Q: What is the target, and where is the site?

A: It is a leucine-rich repeat protein from Saccharophagus degradans, possibly just one domain. The site spans a row of strands and neighbouring helices and loops.

Q: Here is the target: MVNKILCAAILANLLTGCAKYSVAVNDNTVYTPPPIFTAFSTPDRNLQRCIDATIKENHLTQAEQLKRLFCPNSEIKNLNGIEIFKGIVVLDLSNNQIVDITPIKALQNVKQVNLAGNAIETLAPLANNKKLEQVLAAKNAKLECDSTVPLKHIKELSLPAHCNN

The starting design is an 83-residue helical minibinder: QAEELKALKLELRFLIERFKSKTRYYKDKIRRAIDNGGDPDEIEEIMRKAMKDMRRYKRKIRKMERKIKNEKNKDKKKKKKHD

In silico complex, binder last:
């Protein structure tokens, strides 16, 4: 049965954890997982919800631990507050209502960003994100094409059709 | 053309990253359930949800792969033109 096969594969990966009980004889410590990270807020309620869910799902205890954030189709308008998550490497903000991406400037570890399907007018804030390897910015109808000039060195840069001539 | 194909490949990469993230989530959730007493009914429910999500992502990925294949076929049919 499919359930048995999947269960066996997962159990095989988990059996290697047995060694952690070898030497805790004199310590009567009740294990309590560390509290998740809650010391932040964002003005945009939809961004707040997306980040909160990511932190809870991955049991993140510090802002730096948030490496991958996926908030597509979330009706996000305002990115303020995202600046503290400096560990982000992969950022998906596709199909939102974002205009100002200035807060992404602080995310100096970002390698991959998806901004497709927003209302972005300039990509200039990304000019100093030196680790960027992939930027998807298609379907940003008002994007000022001159703002993409500092980004032309990026290996995989996808722009709206009106900027490809 | 080449720009549309590039956009589709990037979209597929983001979809694959979401799939990987969801797989890690379910592996971690099962591990914690086992550590917290290993209730078989709880573990079975987590496994059921995991399989449903994995099927959904596999469908989305196959759909994106077909879009990429179709776009490659359009590129092969186009000839260079002097403008």
């Amino acid at each position: 049965m499919v359930n048995k096969i999947l269960c066996a594969a997962i159990l095989a990966n988990l059996l290697t954890g047995c060694a952690k009980y070898s030497v805790a004889v004199n310590d009567n410590t009740v294990y309590t997982p560390p509290p998740i990270f809650t010391a932040f807020s964002t003005p945009d309620r939809n961004l707040q919800r997306c980040i909160d869910a990511t932190i809870k799902e991955n049991h993140l205890t510090q802002a730096e631990q948030l490496k991958r954030l996926f908030c597509p189709n979330s009706e996000i308008k305002n990115l303020n507050g995202i600046e503290i998550f400096k560990g982000i490497v992969v950022l998906d903000l596709s199909n939102n209502q974002i205009v100002d991406i200035t807060p992404i400037k602080a995310l100096q570890n970002v390698k991959q960003v998806n901004l497709a399907g927003n209302a972005i007018e300039t990509l200039a804030p990304l000019a100093n994100n030196k680790k960027l390897e992939q930027v998807l910015a298609a379907k940003n109808a008002k994007l000022e094409c001159d703002s993409t000039v500092p980004l032309k060195h990026i290996k995989e840069l996808s722009l709206p059709a009106h900027c490809n001539n | 053309q080449a720009e549309e194909l590039k956009a589709l490949k990037l979209e597929l990469r983001f979809l694959i990253e979401r799939f990987k993230s969801k797989t890690r989530y379910y592996k971690d959730k099962i591990r914690r359930a086992i550590d917290n007493g290993g209730d078989p009914d709880e573990i079975e429910e987590i496994m059921r949800k995991a399989m449903k999500d994995m099927r959904r992502y596999k469908r989305k990925i196959r759909k994106m792969e077909r879009k990429i294949k179709n776009e490659k076929n359009k590129d092969k049919k186009k000839k260079k033109k002097h403008d």

What are the outcomes based on?

A: Structures and binding outcomes alike are computed, not measured. Each trial mutates the binder and is compared with the reference, the best design so far.

Q: In the binder's first helix, Arg24 sits near the target's like-charged Arg68, and Arg31 grazes target Leu14. How would binding shift with R24W+R31F?

A: It would likely weaken. The binder repositions, and neither aromatic ring finds a lasting contact.

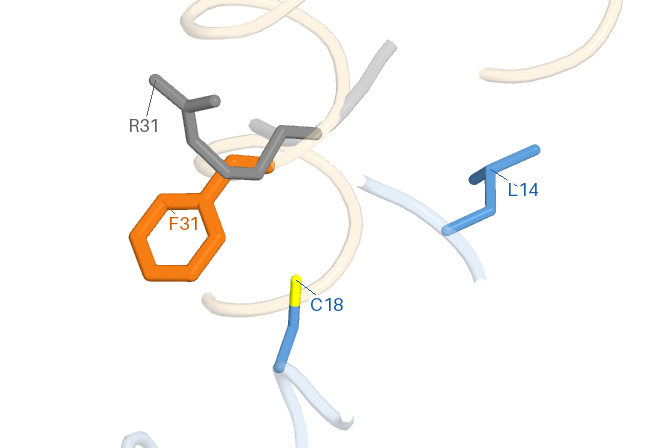
R31F near target Leu14 and Cys18, with the old side chain gray, the new one orange and target residues blue. Only one of the repeated predictions is pictured each time, with dashes for its possible hydrogen bonds; the text counts only contacts that most of the models share.

Q: Binder Glu3 touches target Asn164, Lys27 has no steady partner, and Arg32 hydrogen-bonds to target His59. Is E3Q+K27Y+R32H a good idea?

A: A bad idea, by prediction: binding drops, with no reliable placement. Losing arginine's reach to His59 may contribute.

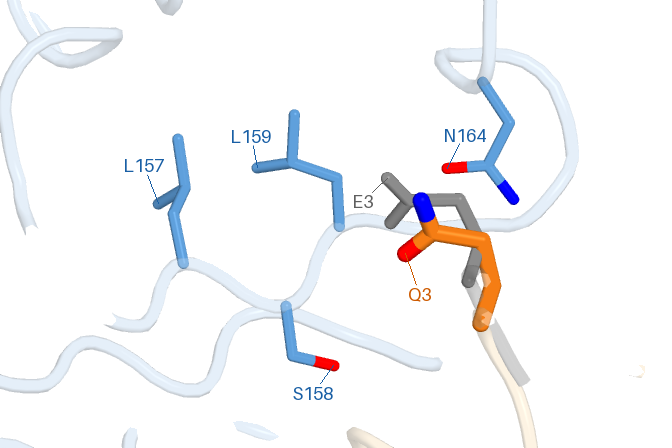
E3Q near target Leu157, Ser158, Leu159 and Asn164.

Q: Binder Glu11 and Arg31 brush target Leu136 and Leu14, respectively, while second-helix Met47 rests against target Leu6 and Ile10. What does E11S+R31K+M47I do to affinity?

A: It lowers predicted affinity sharply, leaving the docking uncertain. Branched isoleucine may fit that greasy patch less well than flexible methionine, though it isn't tested alone.

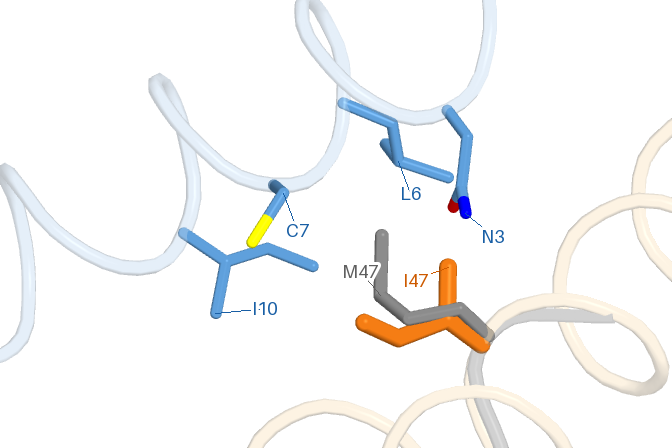
M47I, overlaid on the earlier pose, near target Leu6, Cys7 and Ile10.

Q: Binder Phe14 lies across target Val90, Asp92, Gln112, Val113 and Asn114, and Tyr25 against target Glu57. How would F14M+Y25L shift binding?

A: It would likely weaken, and no convincing complex emerges. Both mutations remove flat rings, which probably cover these surfaces better.

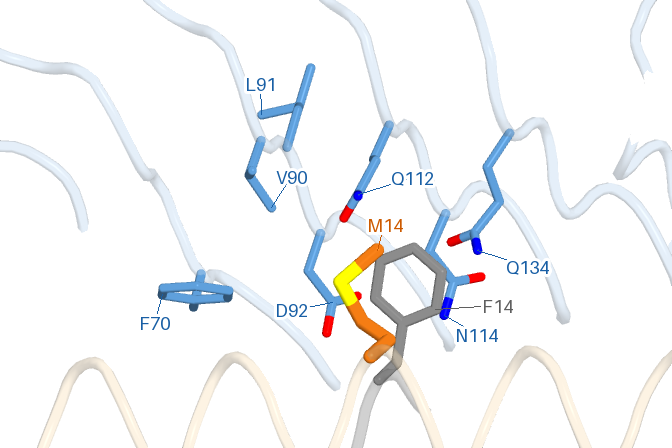
F14M near target Val90, Asp92, Gln112 and Asn114.

Q: Binder Arg24 neighbours target Arg68, and second-helix Met51 has no regular contact. Is R24G+M51I good or bad?

A: Neither, really: predicted binding holds steady. The binder moves, but neither new residue engages the target.

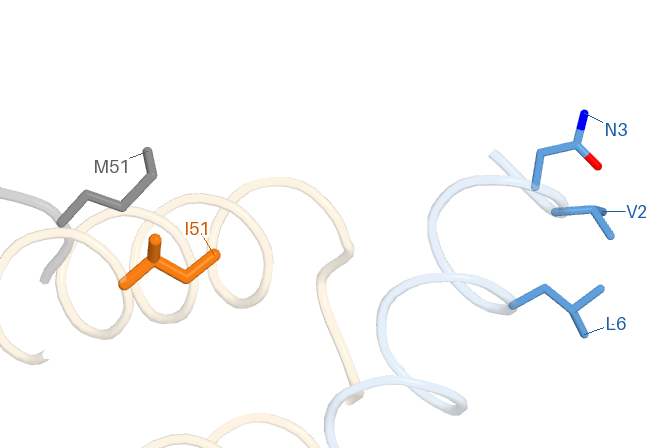
M51I near target Val2, Asn3 and Leu6.

Q: Binder Ser21 skims target Phe70, and Arg32 bonds to target His59. What does S21T+R32G do?

A: It lowers predicted affinity. In a shifted arrangement, Thr21 meets Phe70, binder Glu17 pairs with target Arg68, and binder Ile34 reaches the target's Tyr21. But Gly32 gives up His59 and binder Lys6 leaves target Ser158, losses that may outweigh the gains.

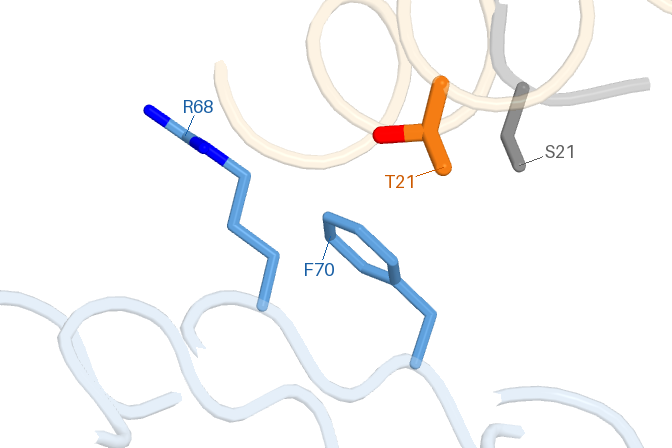
S21T near target Arg68 and Phe70.

Q: Gly38, in a binder loop, has no stable target contact. How would G38E shift binding?

A: It would probably not shift. The binder resettles, but the glutamate finds no partner either.

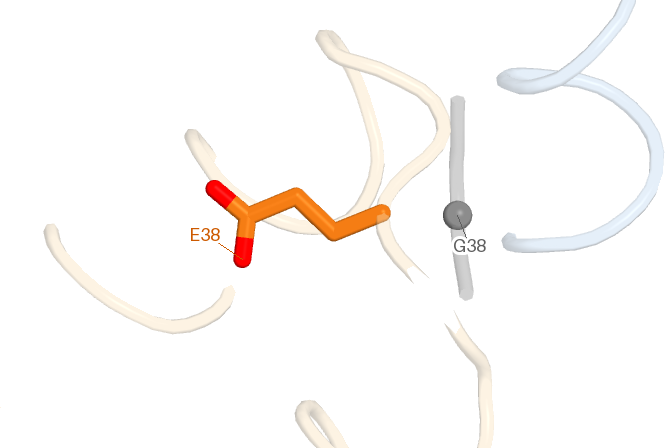
G38E, with the old binder overlaid on the new pose and no target residue close enough to draw.

Q: Is R24T alone, replacing the binder's positive charge beside target Arg68, a good idea?

A: A bad one: predicted binding drops and the placement becomes doubtful. No replacement here has helped despite removing the apparent repulsion, and the contacts don't explain why.

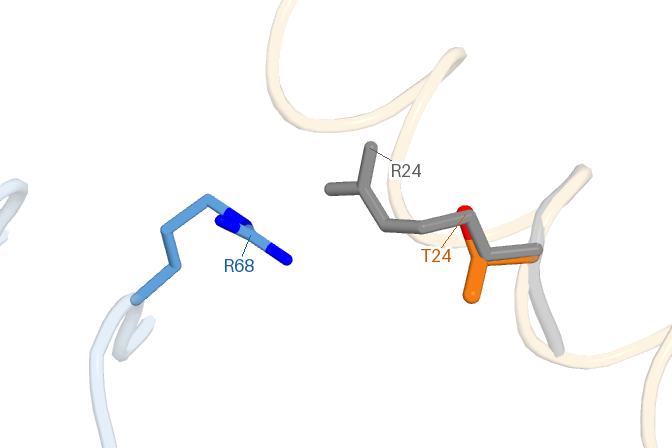
R24T, overlaid on the earlier pose, near target Arg68.

Q: Binder Lys6 hydrogen-bonds to target Leu157's backbone and touches Ser158. Binder Ser21 and Lys22 only graze target Phe70 and Glu57, respectively. What does K6L+S21Y+K22R do?

A: It raises predicted affinity, and this becomes the reference. The binder adjusts, with Leu6 against target Glu156 and Ser158. Tyr21 meets Phe70 and hydrogen-bonds to target Asn58, while Arg22 forms a salt bridge with Glu57. Longer reach plausibly turns glancing contacts into firm ones, though the credit can't be divided.

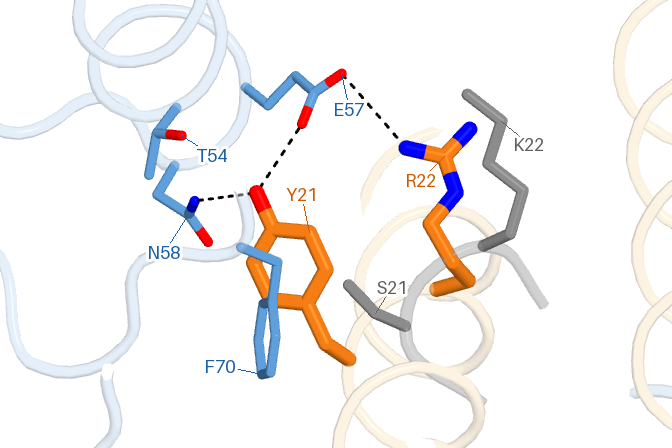
S21Y+K22R near target Thr54, Glu57, Asn58 and Phe70.

Q: Binder Ala7 lightly touches target Leu136 and Ser158. How would A7E shift binding?

A: It would probably strengthen, so the reference takes it on. With some repositioning, Glu7 reaches target Ala138 and forms a salt bridge with Lys139. A long acidic side chain seems to suit this loop.

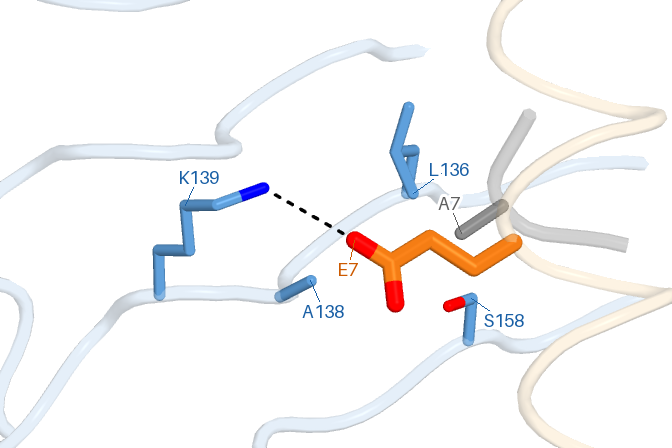
A7E near target Leu136, Ala138, Lys139 and Ser158.

Q: Binder Glu17 leans on target Phe70. Is E17R good or bad?

A: Neither, as predicted binding holds steady. Arg17 keeps Phe70, adds target Val90 and Gln112, and hydrogen-bonds to target Gln134. However, the binder moves and its Tyr21 loses a hydrogen bond to target Glu57, perhaps cancelling the gain.

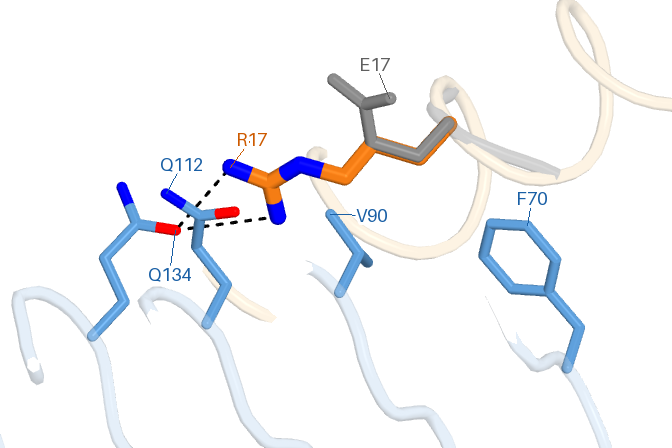
E17R, with the old binder overlaid on the new pose, near target Phe70, Val90, Gln112 and Gln134.

Q: Binder Glu3 touches target Asn164, Glu7 pairs with target Lys139, and Leu10 nestles among target Gln134, Leu136 and Glu156. What does E3K+E7N+L10I do?

A: It lowers predicted affinity greatly. In the altered complex, Lys3 hydrogen-bonds to Asn164's backbone and Asn7 to target Ser158. But the salt bridge disappears, Ile10 misses Gln134, and binder Leu6 leaves Ser158. The new bonds apparently can't replace the lost charge pairing and fit.

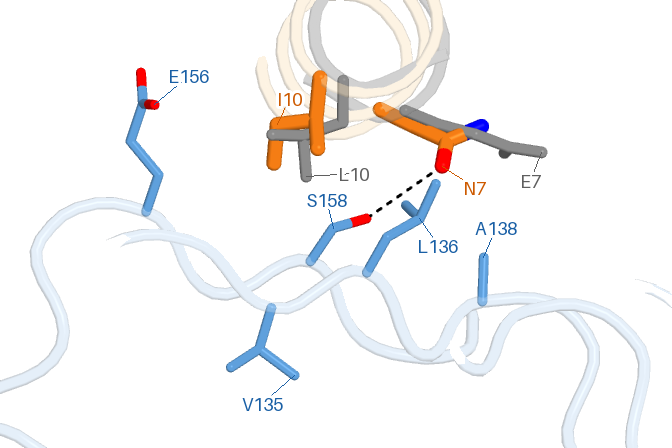
E7N+L10I, with the old binder overlaid on the new pose, near target Leu136, Ala138, Glu156 and Ser158.

Q: Binder Glu3 meets target Asn164, Arg13 meets target Gln134, and Phe14 covers the strands around target Val90. How would E3K+R13Y+F14N shift binding?

A: It would likely weaken severely, with no dependable docking. Small, polar asparagine probably can't replace the broad ring, although the other mutations may contribute.

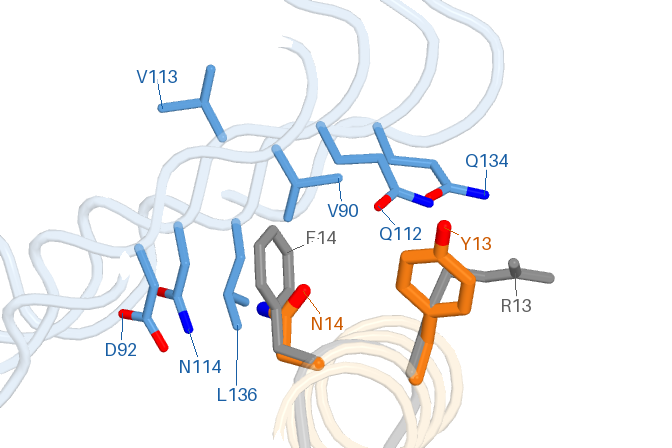
R13Y+F14N, overlaid on the earlier pose, near target Val90, Gln112, Asn114 and Gln134.

Q: Binder Leu10 sits against target Gln134, Leu136 and Glu156. Is L10Q a good idea?

A: A very bad one, by prediction: binding plunges and no trustworthy arrangement remains. This mutation acts alone, suggesting that the spot needs a nonpolar side chain against Leu136.

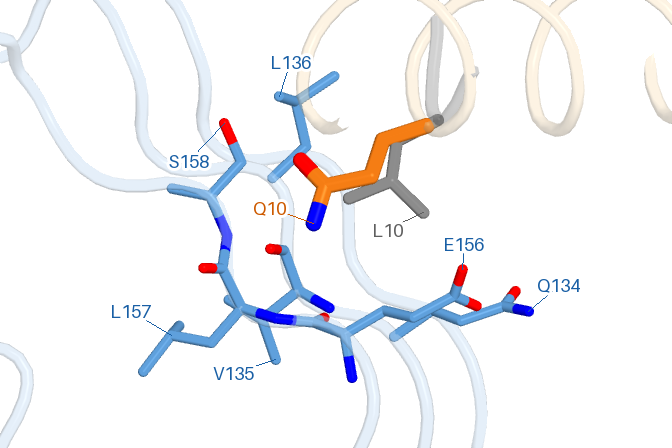
L10Q, overlaid on the earlier pose, near target Gln134, Leu136 and Glu156.

Q: Binder Leu6 contacts target Glu156 and Ser158, while Glu7 and Arg22 pair with target Lys139 and Glu57, respectively. What does L6M+E7V+R22Q do?

A: It lowers predicted affinity steeply, and the binder's position is unresolved. Removing the charges behind both salt bridges is a plausible cause.

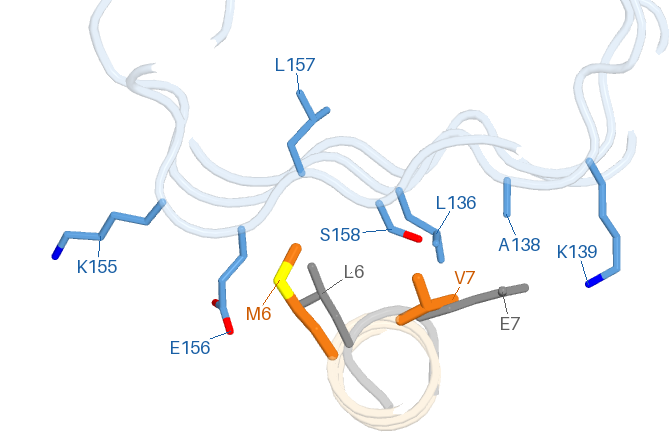
L6M+E7V, overlaid on the earlier pose, near target Ala138, Lys139, Glu156 and Ser158.

Q: Binder Glu3 rests on target Asn164, and Arg18 on target Phe70. How would E3A+R18Y shift binding?

A: It would probably strengthen, making this the reference. Both positions keep their partners as the binder shifts. Its Lys27 gains target Leu14, while its Tyr21 loses the hydrogen bond to target Glu57. Tyr18's ring may suit aromatic Phe70, but Ala3 could also matter.

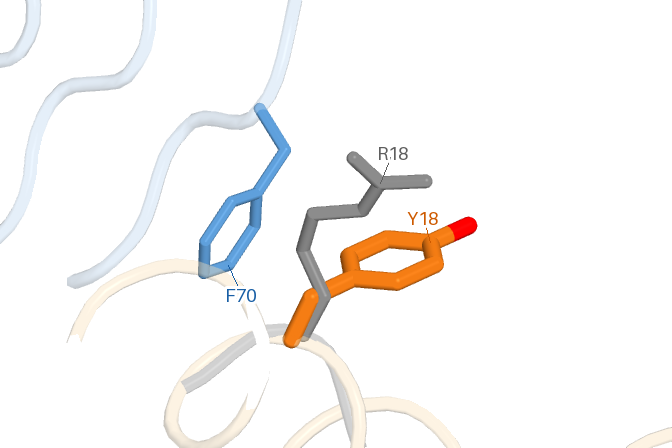
R18Y, with the old binder overlaid on the new pose, near target Phe70.

Q: Binder Tyr18 touches target Phe70, Lys27 touches target Leu14, and second-helix Glu44 brushes target Met1. Is Y18V+K27V+E44Q good or bad?

A: Bad: predicted binding falls heavily, with no credible placement. The short valines may fail to reach Phe70 and Leu14.

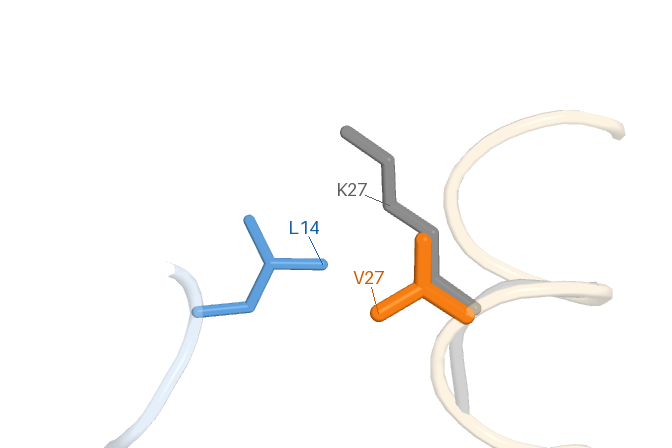
K27V, overlaid on the earlier pose, near target Leu14.

Q: Binder Arg31 now lies against target Leu15, and Glu44 grazes target Met1. What does R31N+E44H do?

A: Nothing meaningful to predicted affinity, so the reference stays. Neither new residue holds a contact, suggesting these positions matter little. Binder Tyr21 regains its bond to target Glu57, while binder Glu17 loses a salt bridge with target Arg68.

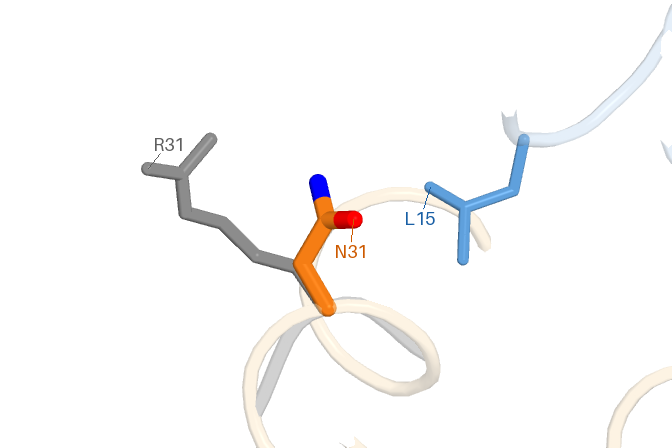
R31N, with the old binder overlaid on the new pose, near target Leu15.

Q: Which design is best overall?

A: The one carrying E3A+K6L+A7E+R18Y+S21Y+K22R. It is predicted to bind far better than the start, with a confidently modelled interface.

Its sequence is: QAAELLELKLELRFLIEYFKYRTRYYKDKIRRAIDNGGDPDEIEEIMRKAMKDMRRYKRKIRKMERKIKNEKNKDKKKKKKHD

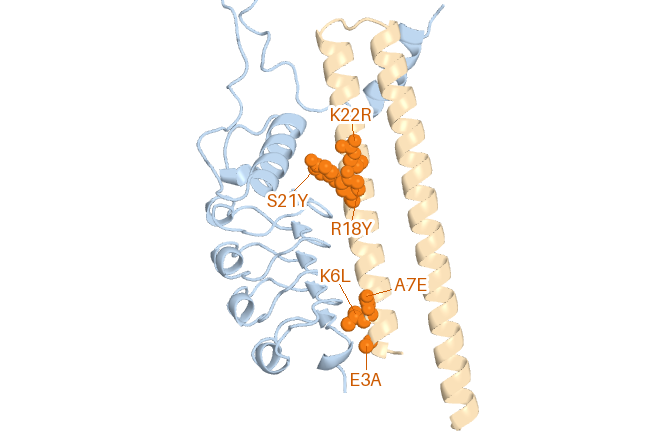
The final complex, with the target pale blue, the binder pale orange and side chains that differ from the start as orange spheres.

Q: What does this target want from a binder?

A: The predictions favor one long helix carrying most of the interface. Across the target's strands, they favor nonpolar binder residues: Leu6 by Glu156 and Ser158, Leu10 against Leu136, and Phe14's ring over Val90 and Gln112 through Asn114. Target Phe70 appears to suit aromatics at binder positions 18 and 21, with Tyr21 also hydrogen-bonding to target Asn58.

Around this core, binder Arg13, Glu17 and Arg22 pair with target Glu156, Arg68 and Glu57, respectively, though position 17 tolerates arginine. Glutamate is favored at binder position 7, even though the final model retains its contact with target Ala138 without the Lys139 salt bridge. Binder Ile30, Ile34 and Met47 add nonpolar contacts with target Leu11 and Cys7.

The predictions argue most directly against making binder Leu10 polar or swapping Arg24 for threonine to relieve its apparent repulsion. Combined mutations also caution against losing the ring at 14, the charges at 7 and 22, or the long side chains at 18, 27 and 32.